A binder for this site on valyl-tRNA synthetase from Bacteroidia faces a mixed chemical problem. Loops, short stretches of strand and part of a helix put greasy side chains next to charged ones and exposed backbone. A nanobody has to cover the greasy parts while finding partners for the polar groups it buries.

Target sequence: MIKHIVMFKLIDFPSAEEKLAKMQEIKERLEALKEKIDYLRAIRVDFNVNPVESWDLILTTELDSLEDVARYAAHPDHVAVSKEVIAAVKADRACVDYSF

Starting nanobody: QVQLVESGGGLVQAGGSLRLSCAASGYTDRISSSGWFRQAPGKEREGVAAMNNESGYTLYADSVKGRFTISRDKGKNTVYLQMDSLKPEDTATYYCAAILGGGGSPSSRHWGQGTQVTVSS

Residues are numbered sequentially along each chain, without an antibody numbering scheme. All structures and binding effects here come from a prediction model, and none from a laboratory test.

At the start, the binder's Ser33, Asn52, Leu59 and Ile99 surround the target's Ile11. Binder Arg109 forms a salt bridge with target Asp12, while the backbone of CDR3, the third binding loop, hydrogen-bonds to target Asp92.

## Design 1: Lysine in CDR3

G101K is predicted to boost binding greatly. The binder's Gly101 only grazes target Ala91 and Asp92, whereas lysine rests against Asp92, and binder Gly102 gains a backbone hydrogen bond to target Lys9. A long, positive side chain plausibly suits this acidic neighbor, although no salt bridge appears. This becomes the running best.

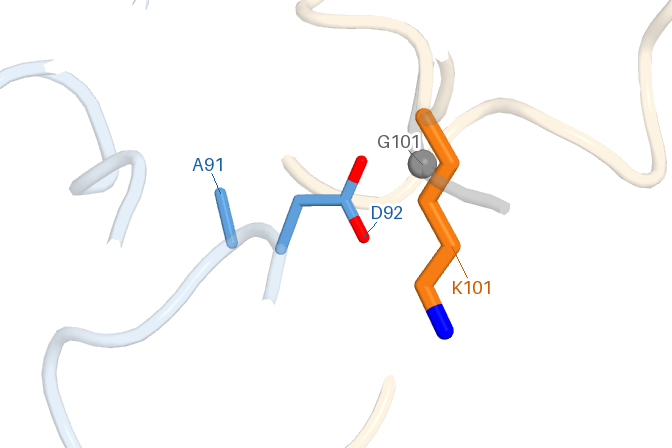
G101K beside Ala91 and Asp92, with the old side chain gray, the new one orange and target residues blue. Throughout, dashed lines are the polar contacts of just the one model drawn; the discussion ignores those that don't recur across predictions.

## Design 2: CDR2 and the helix

With S55N, Y57F and S105G, predicted affinity is higher. Binder Asn55 reaches the backbone of target Ala87 with a hydrogen bond that the shorter serine lacked. Phe57 keeps tyrosine's contacts with target Ala88 and Val89 and adds Ile11, a natural setting for a nonpolar ring. Gly105 gives up serine's hydrogen bonds to target Val52 and Glu53. No swap can take the credit alone, and all three join the running best.

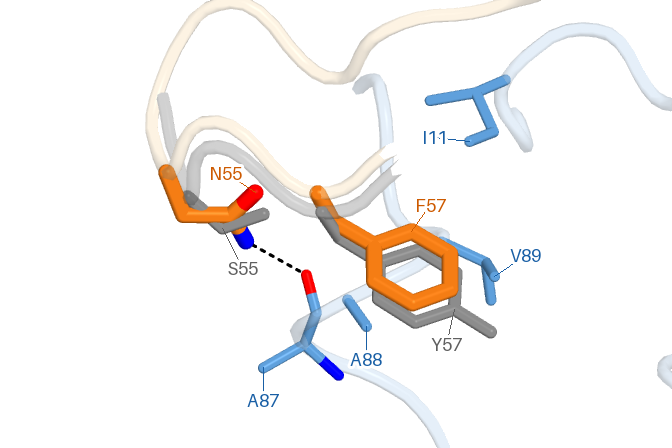
Y57F and S55N with target Ile11, Ala87, Ala88 and Val89.

## Design 3: Isoleucine in CDR1

S32I is predicted to destabilize the complex. Binder Ser32 hydrogen-bonds to the backbone of target Ala91. Isoleucine touches Ala91 and Asp92 but cannot make that bond, and binder Lys101 loses its contact with Asp92. The branched side chain may be crowding the lysine out, and it is not kept.

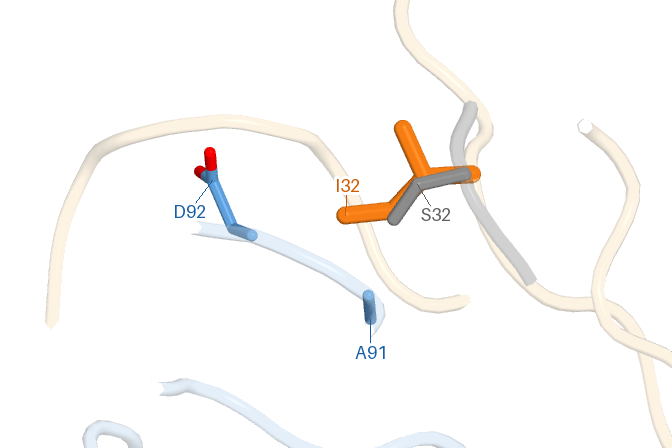
S32I next to target Ala91 and Asp92.

## Design 4: Histidine at 104

G104H leaves predicted affinity about level. The binder's glycine only brushes target Glu53, and histidine finds no lasting partner. Binder Ile99 gains contact with target Lys9 as Gly102 loses its bond to it, perhaps an even trade. The running best stands.

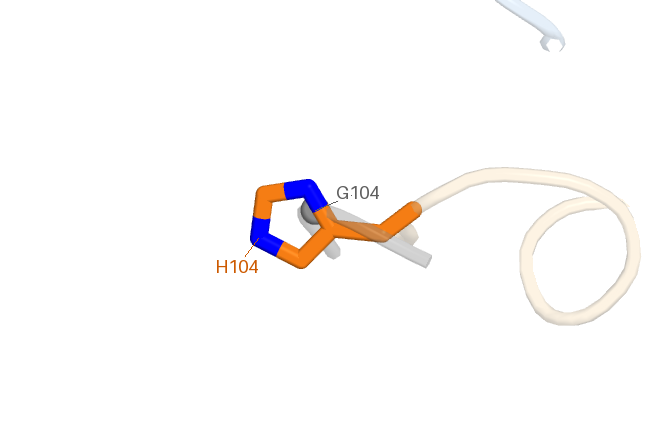
G104H, with no target residue close enough to draw.

## Design 5: Alanine, methionine and arginine

Together, N52A, F57M and P106R are far inferior by the score. The model cannot place this binder reliably, so only the old contacts offer clues. Binder Asn52 bonds to the backbone of target Ala87, Ala88 and Lys90, which alanine's side chain cannot do. The swaps also remove the Phe57 ring and the proline resting on target Val52. All three are dropped.

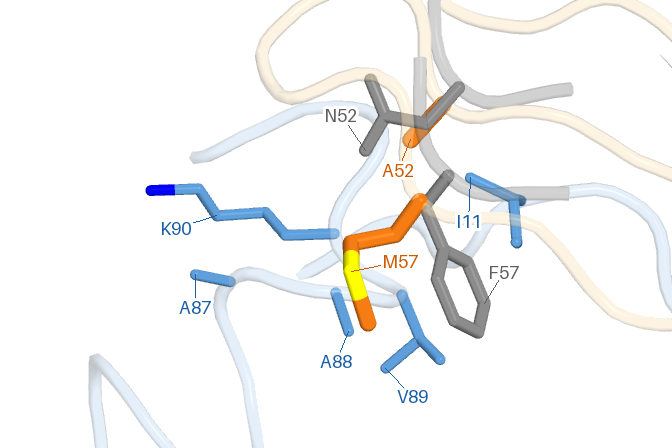
F57M and N52A with target Ile11 and Ala87 through Lys90.

## Design 6: Positions 33, 101 and 102

S33I, K101N and G102R are predicted to diminish binding sharply, leaving no dependable arrangement of the complex. In the running best, binder Ser33 touches target Ile11, Lys101 lies on Asp92, and Gly102 bonds to Lys9 and Asp92. Added bulk at 33 and 102 may disturb that fit, though the causes cannot be separated. None is kept.

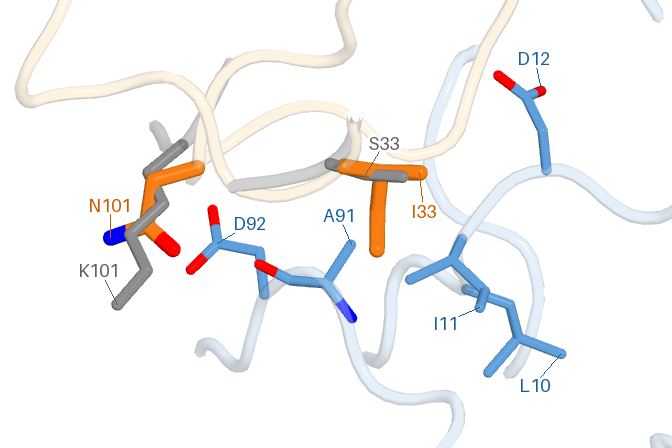
S33I and K101N, laid onto the earlier pose, with target Leu10, Ile11, Asp12, Ala91 and Asp92.

## Design 7: Serine for proline

P106S is roughly tied with the running best by the score. Serine retains little of proline's contact with target Val52, while binder Ile99 picks up target Lys9. The proline ring seems dispensable, but the running best is unchanged.

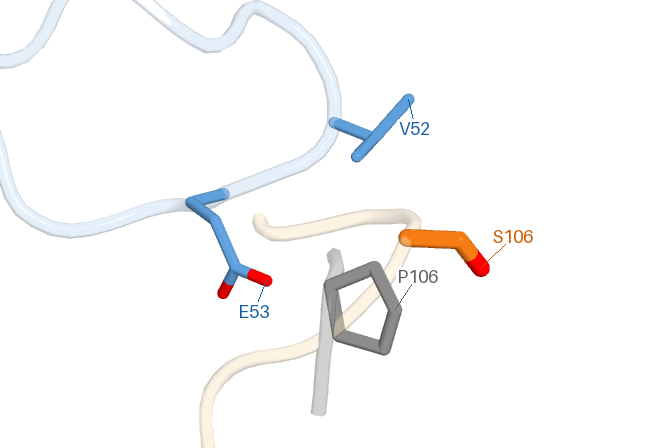
P106S near target Val52 and Glu53.

## Design 8: Lysine in CDR2

Predicted affinity is much lower with N52K. Lysine still touches target Ile11 and bonds to the backbone of Ala87 and Lys90, but misses Ala88. Its binder neighbors also suffer: Asn55 loses its bond to Ala87, and Phe57 slips off target Val89. Asparagine's compact amide probably fits where a longer chain pushes CDR2 out of place, so Asn52 stays.

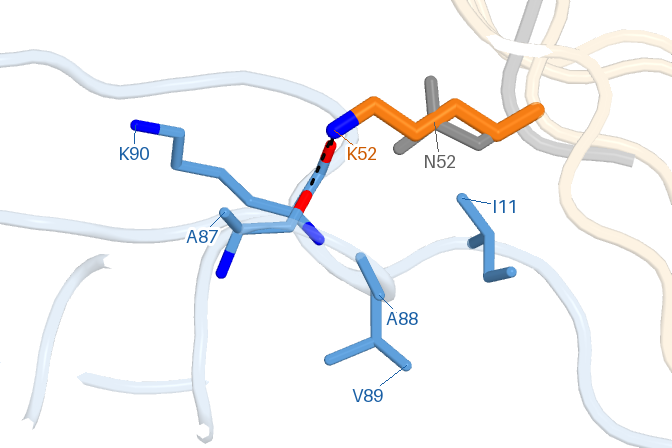
N52K among target Ile11 and Ala87 through Lys90.

## Design 9: A glycine and two serines

The combination of S32G, A50S and K101S is inferior by the score. Binder Gly32 cannot make serine's bond to target Ala91, and Ser101 still touches Asp92 but carries no charge. Ser50 adds a bond to the backbone of target Asp12, yet binder Gly47 loses its backbone bond to target Pro14. The losses apparently outweigh the gain, and the set is discarded.

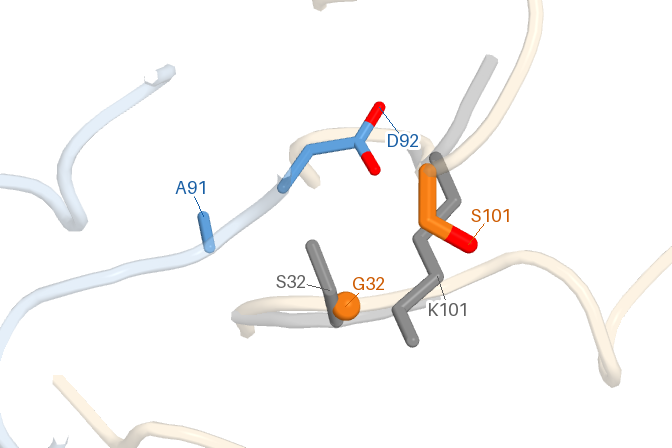
K101S and S32G beside target Ala91 and Asp92.

## Design 10: Positions 52, 57 and 109

N52Y, F57V and R109N are predicted to destabilize the complex severely. No trustworthy placement emerges. The binder gives up the amide that bonds around target Ala87, the ring covering Ile11 and Val89, and the salt bridge to Asp12. Any of these could matter, and the running best keeps all three.

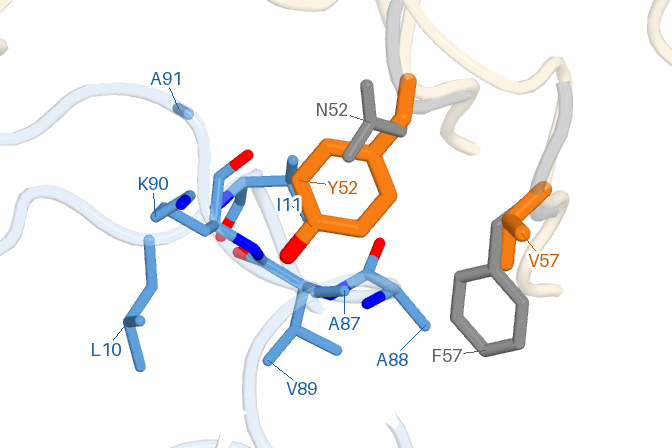
N52Y and F57V, laid onto the earlier pose, with target Leu10, Ile11 and Ala87 through Ala91.

## Design 11: Arginine, valine and serine

For S33R, G102V and R109S, predicted affinity is far lower, and the binder's position is uncertain. Arginine is a large replacement for the serine beside target Ile11. Valine may restrict the backbone that bonds to target Lys9 and Asp92, and binder Ser109 cannot form the salt bridge with Asp12. The swaps are set aside.

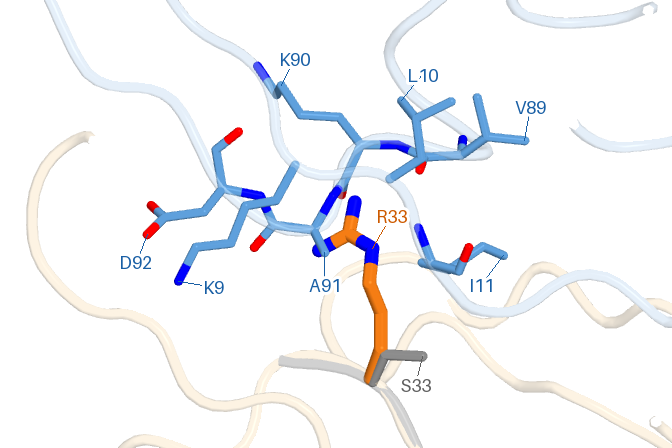
S33R, laid onto the earlier pose, with target Lys9 through Ile11 and Val89 through Asp92.

## Design 12: Three hydroxyl groups

S34T, K101S and G102S are predicted to diminish binding heavily. Binder position 34 has no stable target contact either way. Ser101 only skims target Asp92, and Ser102 keeps the backbone bond to Asp92 but loses the one to Lys9. A looser CDR3 grip is a plausible cause, and nothing carries forward.

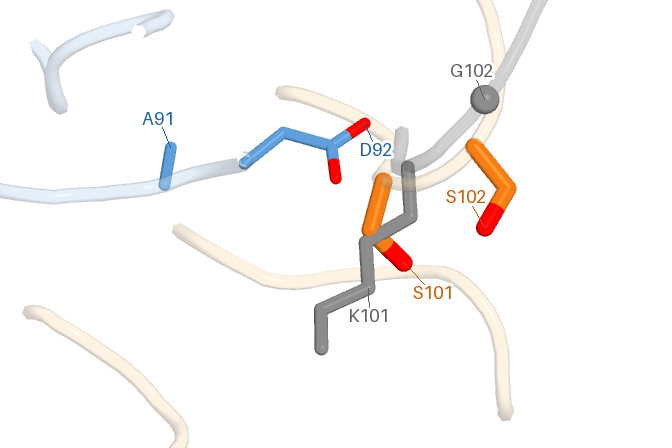
K101S and G102S with target Ala91 and Asp92.

## Design 13: Tyrosine at 52

N52Y alone is far inferior by the score. The model finds no reliable fit, so this swap could by itself account for Design 10. Like lysine, tyrosine probably takes up too much room and cannot reproduce asparagine's three bonds to the target backbone. The binder keeps Asn52.

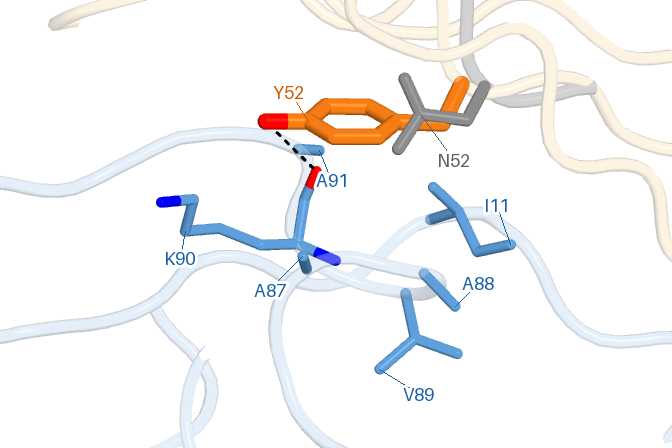
N52Y with target Ile11 and Ala87 through Ala91.

## Design 14: Arginine at 102

On its own, G102R lowers predicted affinity. The binder's backbone here still bonds to target Asp92, but the bond to Lys9 shifts to binder Gly103. So small a change in contacts explains little; the loop may simply need glycine's flexibility. The drop is smaller than in Design 6, suggesting the other swaps there contributed. Gly102 remains.

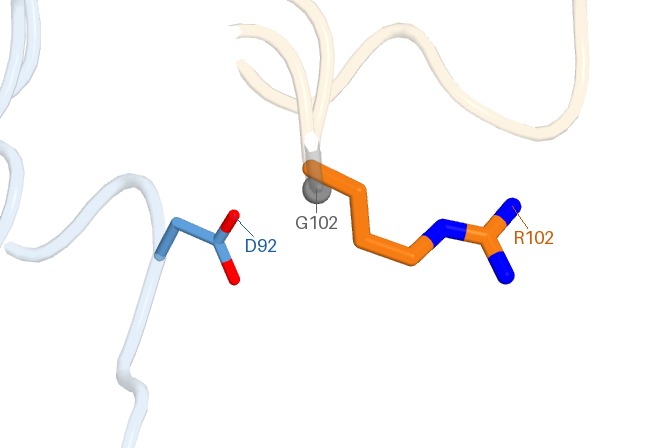
G102R beside target Asp92.

## Design 15: Positions 32, 104 and 106

S32G, G104S and P106N are predicted to stabilize the complex. Binder Gly32 forfeits the bond to target Ala91, Ser104 lightly brushes target Glu53 through Trp55, and Asn106 has less contact with Val52 than proline did. The gains come elsewhere: binder Ser33 bonds to the backbone of target Asp12, and Ile99 meets Lys9. The loops may be settling differently, though no single swap can be credited. This is the new running best.

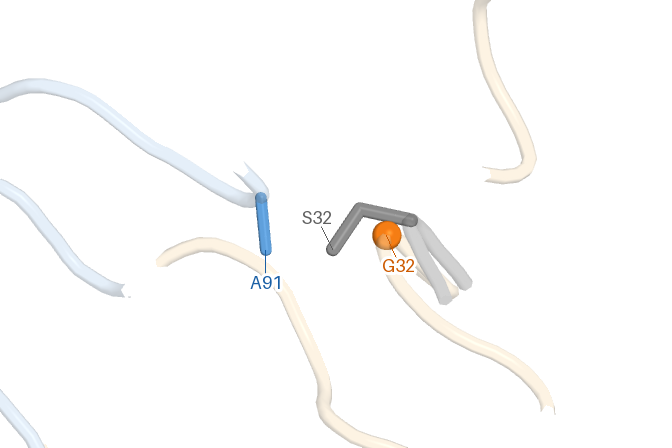
S32G near target Ala91.

## Design 16: Aspartate, phenylalanine and valine

Predicted affinity falls steeply with S33D, L100F and G105V. The complex cannot be modelled with confidence. Binder Ser33 had bonded to target Asp12, which an aspartate might repel. Leu100 and Gly105 had made backbone bonds to target Lys9 and Glu53, which bulkier side chains could disturb. The running best holds.

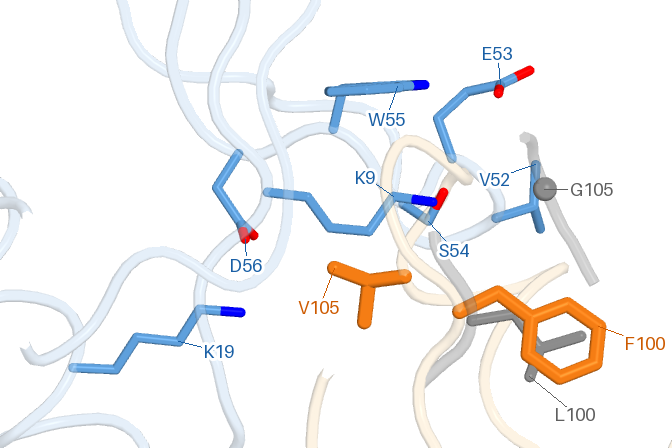
G105V and L100F, laid onto the earlier pose, with target Lys9, Lys19 and Val52 through Asp56.

## What this target wants

The overall best is Design 15, carrying S32G, S55N, Y57F, G101K, G104S, S105G and P106N. It is far superior to the start by the score, and its interface is predicted with confidence.

Final nanobody: QVQLVESGGGLVQAGGSLRLSCAASGYTDRIGSSGWFRQAPGKEREGVAAMNNENGFTLYADSVKGRFTISRDKGKNTVYLQMDSLKPEDTATYYCAAILKGGSGNSSRHWGQGTQVTVSS

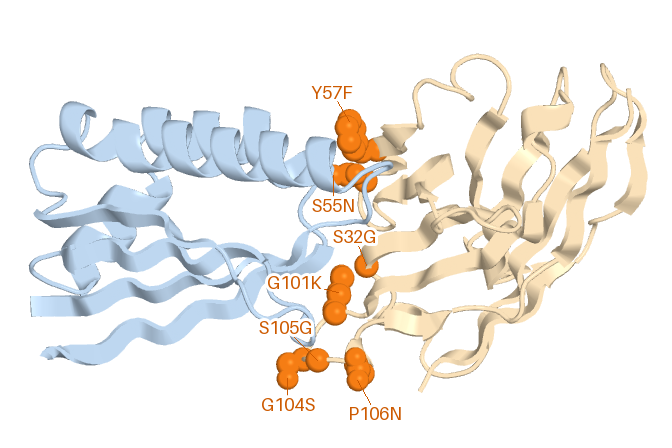
The final complex, target pale blue and binder pale orange, with side chains that differ from the start as orange spheres.

In the binder's CDR2, the predictions favor Asn52 bonding to the target backbone at Ala87, Ala88 and Lys90. Asn55 and an aromatic Phe57 over target Ile11, Ala88 and Val89 support it, although they arrived as part of a group.

In CDR3, they favor Lys101 against target Asp92, the clearest single gain, and a flexible Gly102 whose backbone reaches Lys9 and Asp92. Small, polar Ser33 and positive Arg109 attend to target Asp12; every design replacing either fared poorly, but always with other swaps present.

Binder positions 104 and 106 look more tolerant. The predictions argue against long or bulky side chains at 52, against replacing the glycine at 102, and against a branched, greasy residue at 32.